Scientist: The surface this nanobody covers is a stretch of strands and loops, rich in aromatic side chains, on a carboxypeptidase regulatory-like domain-containing protein from Cytophagales.

The target sequence is MFKKVIYTLVALLGFTLCTQAQTAPQSIITGKITDENGTAIKAKIRLIDVAENKVIGEVNETTPSKEHHFEFKGNYQEGKYLMYVSAAGYMFYSTYIALDYSEKTPKILNIRLKKLK

The starting binder is QVQLVESGGGLVQAGGSLRLSCAASGFTSPIYFLYWYRQAPGKEREWVAAIELLEGEKEYADSVKGRFTISRDNAKNTVYLQMNSLKPEDTAVYYCYVNQGRDYWGQGTQVTVSA

Folding the sequences together gives this model.
């Protein structure tokens, strides 16, 4: 379970209060969501822990005006994840992602959605 | 083996209702997306409704929006299509479809709406 970056408090009774800097969330996945012509689409994205079948990352709406339309930040465990993408009028898209921090991060995923017909 | 089985089709008068079921079996991993398609005689197969099965997000074709409702029962591994206010133009064979590693289509169930 990922917790928000927090400030740490005094470790023991009688010791000085120690405010620790929050650990900055690591960018692990970024990318763009487009139609088949390359035009940006506003989309919802979910990251699922495959072993637990549980949503662990959320982008409720992508930001097409930015270089990366979406980004997942956090201290995710290494392992197998499923990312799915939905947008009104488009087929759902999903892909499996293996997180292995011996590889370059962030992983860049550029996804083209097909229209529902 | 993987199976999708539709049921609940039949003959109904215009304005009536039917509930279709799609029972899935034999999948080794959870099903995340399920679609209903239909094909009327002489026409291409067209999408009707879709459901994302983890959070329950739903989409509908404009021609059925407000009349059809897709829903799920994860305990039975079954997805439903409730079809209300049926019109003769809804007459078609209805198919459920899953794309998870490969395309899985059911055999279809006939819906006939008489004037």
């Amino acid at each position: 379970m990922f917790k928000k970056v927090i400030y740490t408090l005094v470790a023991l009774l009688g010791f000085t209060l120690c405010t620790q800097a929050q650990t900055a969330p690591q960018s692990i996945i970024t990318g763009k969501i487009t139609d088949e012509n390359g035009t940006a689409i506003k989309a919802k994205i979910r990251l699922i822990d495959v072993a637990e079948n549980k949503v662990i990352g959320e982008v409720n709406e992508t930001t097409p005006s930015k270089e990366h339309h979406f980004e997942f930040k956090g201290n995710y465990q290494e392992g197998k994840y499923l990312m799915y993408v939905s947008a009104a009028g488009y087929m759902f898209y999903s892909t499996y992602i293996a997180l292995d921090y011996s590889e370059k991060t962030p992983k860049i995923l550029n996804i083209r959605l097909k229209k529902l017909k | 083996q993987v199976q999708l089985v539709e049921s609940g089709g039949g003959l109904v008068q215009a304005g009536g209702s039917l509930r279709l079921s799609c029972a899935a079996s034999g999948f080794t991993s959870p099903i995340y997306f399920l679609y209903w398609y239909r094909q009327a005689p002489g026409k291409e197969r067209e999408w009707v409704a879709a459901i994302e099965l983890l959070e329950g997000e739903k989409e509908y074709a404009d021609s059925v929006k407000g009349r059809f409702t897709i829903s799920r029962d994860n305990a039975k591994n079954t997805v439903y299509l409730q079809m209300n206010s049926l019109k003769p133009e809804d007459t078609a064979v209805y198919y459920c479809y899953v794309n998870q590693g490969r395309d899985y289509w059911g055999q279809g169930t006939q819906v006939t709406v008489s004037a």

How do they meet?

Colleague: The structures and binding effects here, however believable, are computed rather than measured. Numbering runs sequentially along each chain, with no antibody scheme. Binder Phe33 and Tyr35 in CDR1 lie against a patch around target Tyr84 and Phe92. Glutamates in CDR2 pair with target Lys44 and Arg46, and framework Trp47 meets target Leu116 and Lys117.

Scientist: What does Y97L+G101I, in CDR3, do?

Colleague: Predicted binding is stronger, and this becomes the incumbent, the design that further edits build on. Binder Ile101 reaches target Tyr96, where glycine made no lasting contact, while Leu97 gives up a faint touch on target Met91. The added hydrophobic contact may explain the gain, though neither edit is isolated.

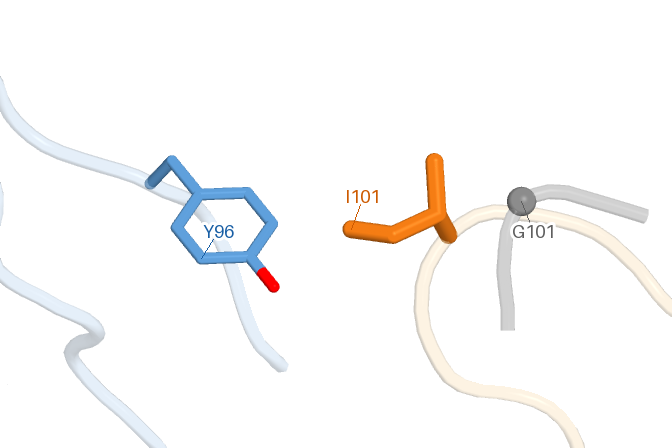
G101I near target Tyr96, with the old side chain gray, the new one orange and target residues blue. Each close-up shows one of several predicted models, with close polar atoms joined by dashes; some don't hold up in repeat predictions, and the text doesn't count them.

Scientist: And S29Q+Y35P, in CDR1?

Colleague: The modelled interface deteriorates sharply, and the binder shifts. Its Tyr35 touched target Met91, Phe92 and Leu116 and hydrogen-bonded to the Phe92 backbone; proline only grazes Phe92. Gln29 loses just a marginal contact with target Tyr96, so the tyrosine seems the greater loss.

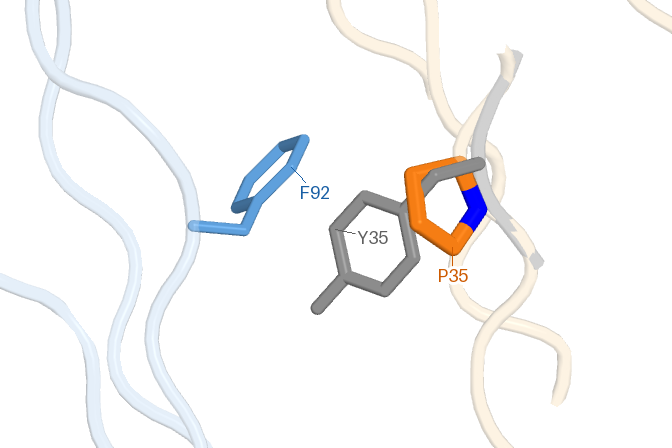
Y35P near target Phe92, with the old binder laid onto the new pose.

Scientist: How does Y35F+E55K fare?

Colleague: It is far inferior by the score. Binder Phe35 still meets target Phe92 but lacks the hydroxyl for the backbone bond. In CDR2, Lys55 abandons the salt bridges to target Lys44 and Arg46 and pairs with target Glu58 in a shifted pose. Either change could be costly.

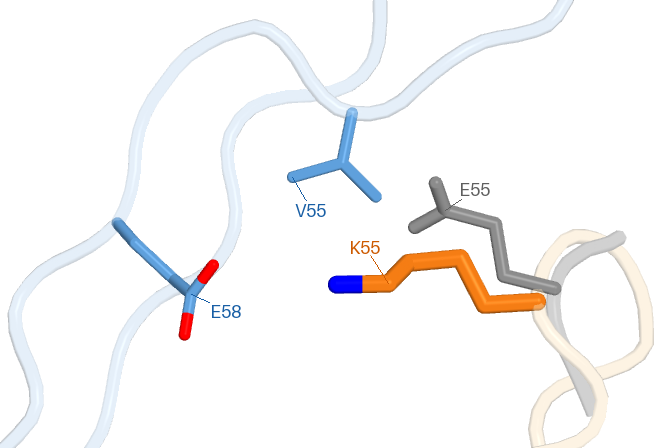
E55K near target Val55 and Glu58, with the old binder laid onto the new pose.

Scientist: What about Y35S+L54F?

Colleague: Predicted binding is much weaker. Binder Ser35 has a hydroxyl but is apparently too short to reach the target. Phe54 in CDR2 keeps leucine's contact with target Val55 and loses Ile48.

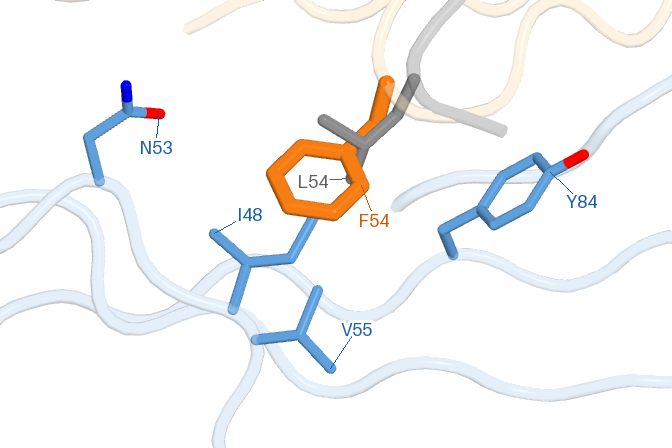
L54F among target Ile48, Asn53, Val55 and Tyr84.

Scientist: What comes of E59M+L97Y?

Colleague: The modelled interface improves, giving a new incumbent that retains Ile101. In CDR2, Glu59 touched target Ala88 and Leu116 and bonded to the Gly89 backbone. Methionine instead lies against Phe92 and Leu116, greasy neighbours that plausibly suit it better. The restored Tyr97 brushes target Met91 and may share the credit. Binder Ala50 also gains target Phe92, and Tyr32 switches its hydrogen bond from target Asn53 to Tyr96.

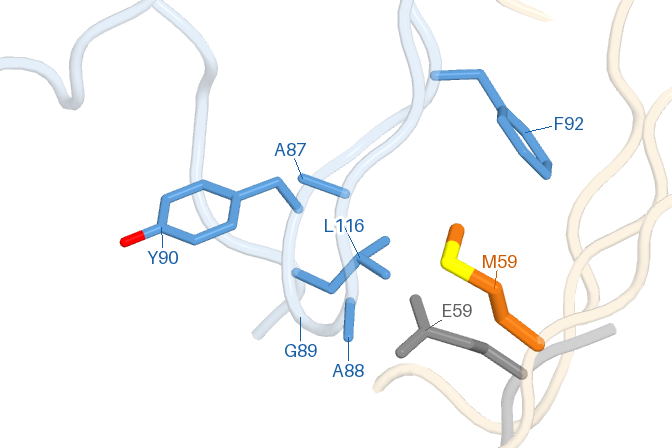
E59M beside target Ala88, Gly89, Phe92 and Leu116.

Scientist: Then A50L, in CDR2?

Colleague: That is predicted to be harmful. Leucine meets target Phe92 just as alanine did, but binder Tyr32, Phe33 and Tyr35 each lose a contact. The extra bulk probably disturbs their fit.

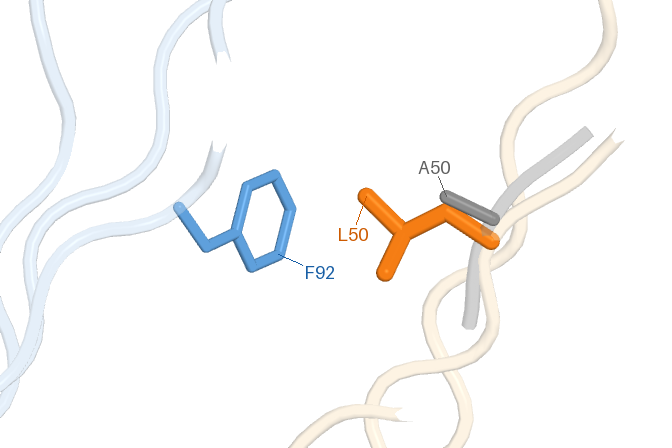
A50L next to target Phe92.

Scientist: Where does Y35V+L54R land?

Colleague: Predicted binding is far weaker, with a shifted pose. Binder Val35 keeps only target Leu116 among the tyrosine's partners. Arg54 trades target Ile48 for Val55 and finds no salt bridge to offset bringing a charge onto this hydrophobic surface.

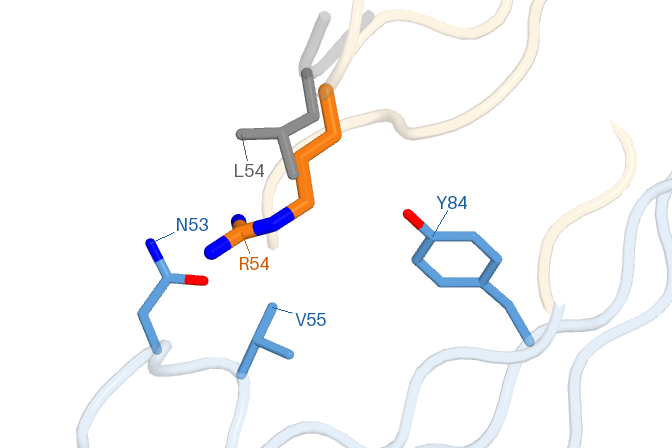
L54R near target Asn53, Val55 and Tyr84, with the old binder laid onto the new pose.

Scientist: And Y35V+A50W?

Colleague: The modelled interface deteriorates greatly. Binder Val35 has no lasting contact here, and Trp50 reaches only target Phe92, which alanine already touched. The binder moves, so a big ring at 50 does not appear to replace the one removed from 35.

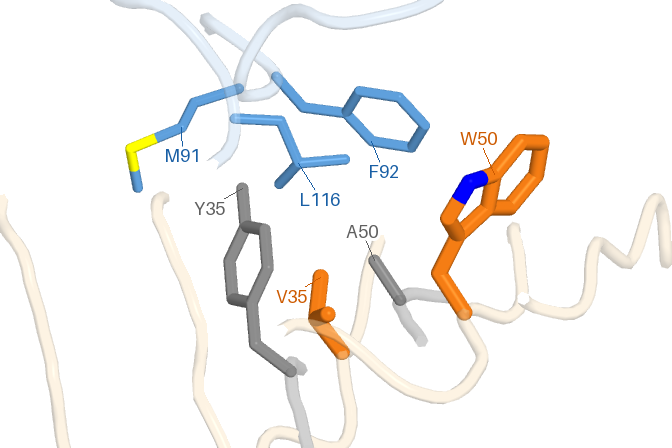
Y35V+A50W with target Met91, Phe92 and Leu116.

Scientist: What happens with Y32F+E52L, spanning CDR1 and CDR2?

Colleague: It is inferior by the score. Binder Phe32 stays against target Leu82 but cannot hydrogen-bond to Tyr96. Leu52 keeps target Tyr84 and Phe92 but forfeits the salt bridge to Arg46. Nonpolar contact alone seems insufficient at one or both positions.

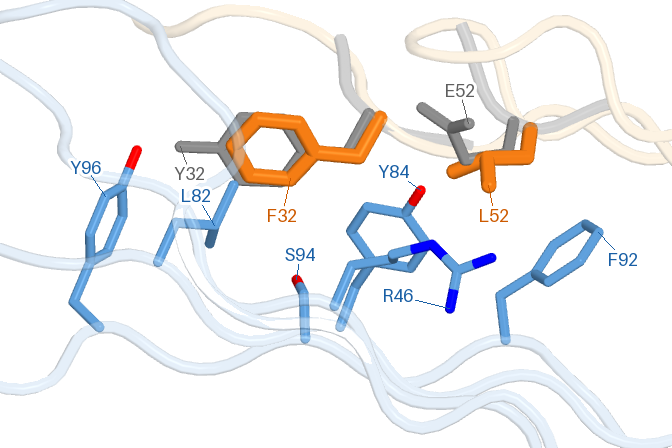
Y32F+E52L among target Arg46, Leu82, Tyr84, Phe92 and Tyr96.

Scientist: How about Y35L+E55L?

Colleague: The pair is predicted to be very harmful. Binder Leu35 retains only target Phe92, without the backbone bond. Leu55 still touches target Val55 but cannot pair with Arg46, and as the pose shifts, binder Glu52 loses that arginine too.

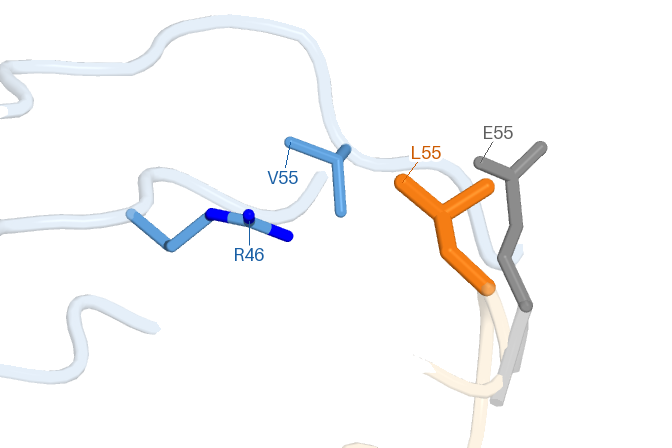
E55L near target Arg46 and Val55, with the old binder laid onto the new pose.

Scientist: What does A50G do?

Colleague: Predicted binding is much weaker. Without the methyl group, contact with target Phe92 nearly vanishes, the binder moves, and its Tyr35 loses the backbone bond. Since leucine also fell short, this spot seems sized for alanine, though glycine's flexibility could matter too.

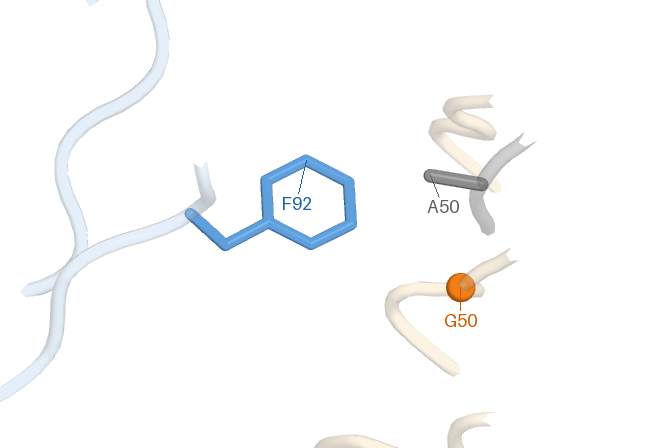
A50G next to target Phe92.

Scientist: And Y97S?

Colleague: The modelled interface deteriorates badly. Binder Tyr97 only skimmed target Met91, so direct contact hardly explains it. Yet with serine the pose shifts, and binder Tyr32 and Tyr35 lose their hydrogen bonds. Leucine appeared here in an earlier incumbent, so a sizeable hydrophobic residue may support the binder's own shape.

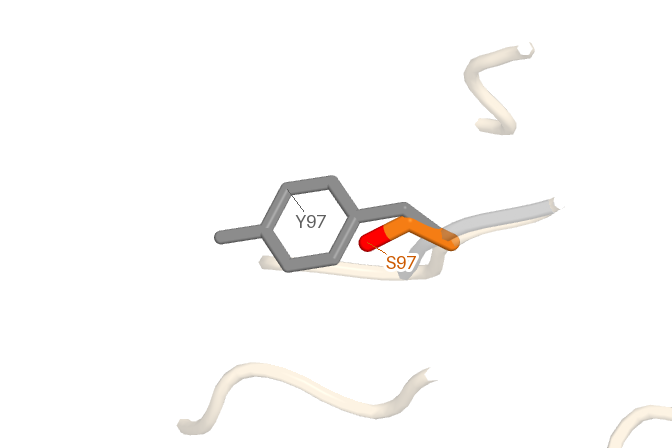
Y97S, with the old binder laid onto the new pose and no target residue close enough to draw.

Scientist: What is the result of Y35P+E52D?

Colleague: It is far inferior by the score, and the binder is displaced. Its Pro35 touches only target Phe92. The shorter Asp52 hydrogen-bonds to target Tyr84 but misses Arg46 and Phe92. The missing tyrosine makes aspartate's share hard to judge.

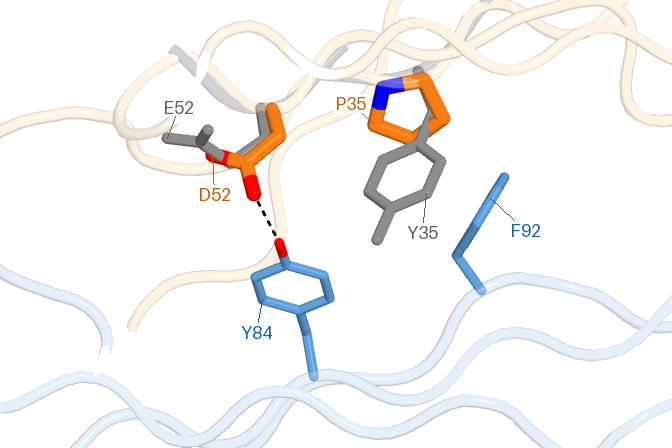
E52D+Y35P near target Tyr84 and Phe92, with the old binder laid onto the new pose.

Scientist: How does E57F, in CDR2, turn out?

Colleague: It is predicted to be harmless, though no gain, so the incumbent keeps Glu57. Phenylalanine preserves the contact with target Phe92 while dropping the salt bridge to Arg46 and the hydrogen bond to Ser86. Binder Glu55 picks up target Lys44, which may compensate.

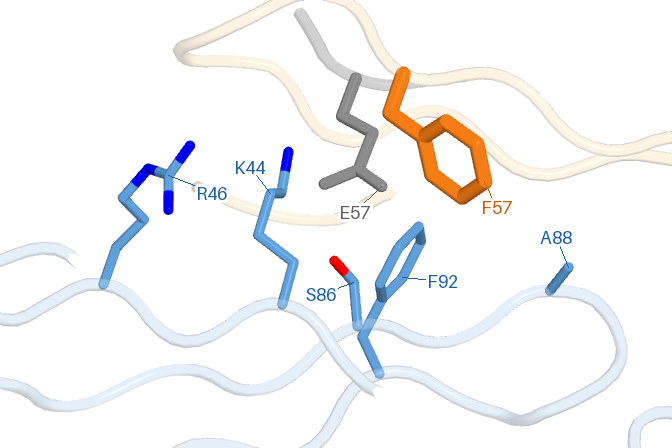
E57F among target Lys44, Arg46, Ser86 and Phe92.

Scientist: What about P30R, in CDR1?

Colleague: Predicted binding is stronger, and this is the new incumbent. Proline had no lasting contact. Arginine's long side chain lies along target Asn53 and hydrogen-bonds to both Asn53 and Tyr84. The other contacts hold, so these added bonds are the likely reason.

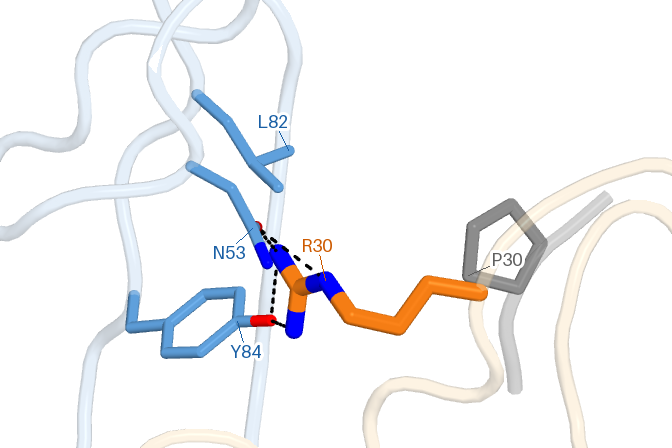
P30R beside target Asn53, Leu82 and Tyr84.

Scientist: And F33L?

Colleague: That is predicted to be very harmful. Binder Phe33 spanned target Tyr84, Phe92, Tyr93 and Ser94; leucine reaches only the first two. The pose shifts and binder Arg30 loses both hydrogen bonds, suggesting that the broad ring helps seat CDR1.

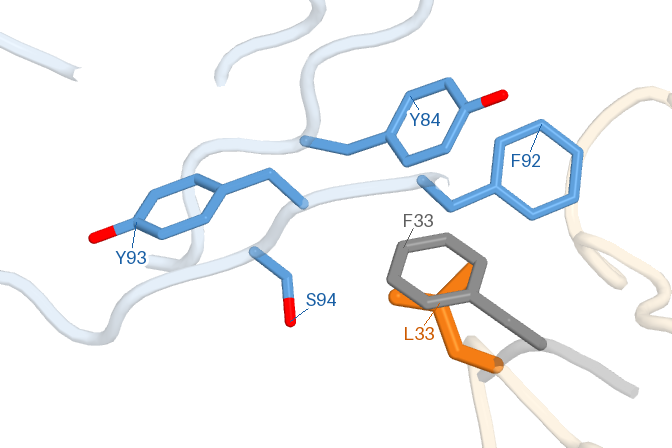
F33L against target Tyr84, Phe92, Tyr93 and Ser94.

Scientist: What follows from E55D?

Colleague: The modelled interface deteriorates. Binder Asp55 pairs with target Lys44 as well as Arg46, but loses Val55, and binder Arg30 and Tyr32 lose their bonds to target Tyr84 and Tyr96. Glutamate's length seems to matter alongside its charge.

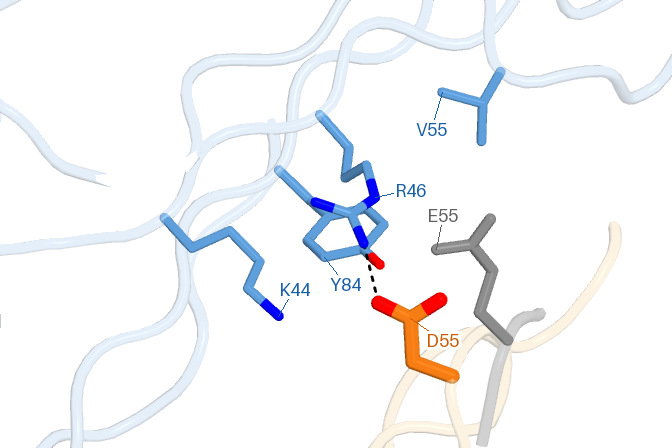
E55D near target Lys44, Arg46, Val55 and Tyr84.

Scientist: How does F33Y compare?

Colleague: Predicted binding is weaker. The new hydroxyl bonds to target Ser94, but contact with Tyr93 goes, as do the hydrogen bonds from binder Arg30 and the one from Tyr32 to target Tyr96. Accommodating the hydroxyl apparently costs more than it brings.

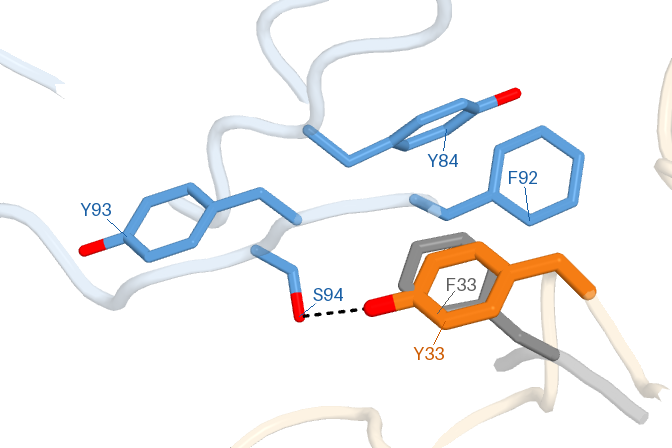
F33Y against target Tyr84, Phe92, Tyr93 and Ser94.

Scientist: And Y32W+I51L?

Colleague: It is inferior by the score. Binder Trp32 keeps target Leu82 and gains Ile48, but loses Tyr84 and the bond to Tyr96. Position 51 in CDR2 only grazes target Phe92 either way, so tryptophan is the likelier cause.

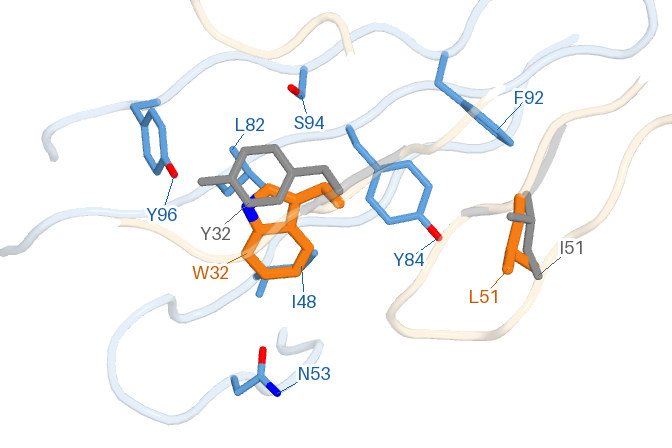
Y32W+I51L among target Ile48, Leu82, Tyr84, Phe92 and Tyr96.

Scientist: Which design is best overall?

Colleague: The one carrying P30R+E59M+G101I, with position 97 back to tyrosine. Its predicted binding is far stronger than the start's, and its interface is modelled with confidence.

Its sequence is QVQLVESGGGLVQAGGSLRLSCAASGFTSRIYFLYWYRQAPGKEREWVAAIELLEGEKMYADSVKGRFTISRDNAKNTVYLQMNSLKPEDTAVYYCYVNQIRDYWGQGTQVTVSA

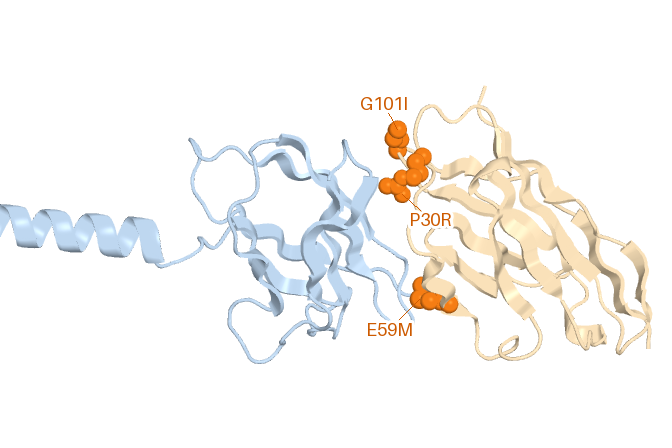
The whole final complex, target pale blue and binder pale orange, with side chains that differ from the start as orange spheres.

Scientist: So what does this target want from a binder?

Colleague: The predictions favor a close fit around target Tyr84 and Phe92: phenylalanine at binder position 33, alanine at 50, and tyrosine at 35, whose hydroxyl reaches the Phe92 backbone. Every trial replacing Tyr35 fares far worse, though each includes another edit. Binder Leu54 and Met59 extend the hydrophobic contact, and Trp47 holds the target's C-terminal end.

Around that core, they favor binder Arg30 and Tyr32 for hydrogen bonds, and glutamates at 52 and 55 facing target Arg46, while 57 also tolerates phenylalanine. Ile101 is carried along, but its own contribution is uncertain. The changes to avoid are shrinking the aromatics at 33 and 35, adding a hydroxyl at 33, resizing 50, shortening or removing the acid at 55, and putting a small polar residue at 97.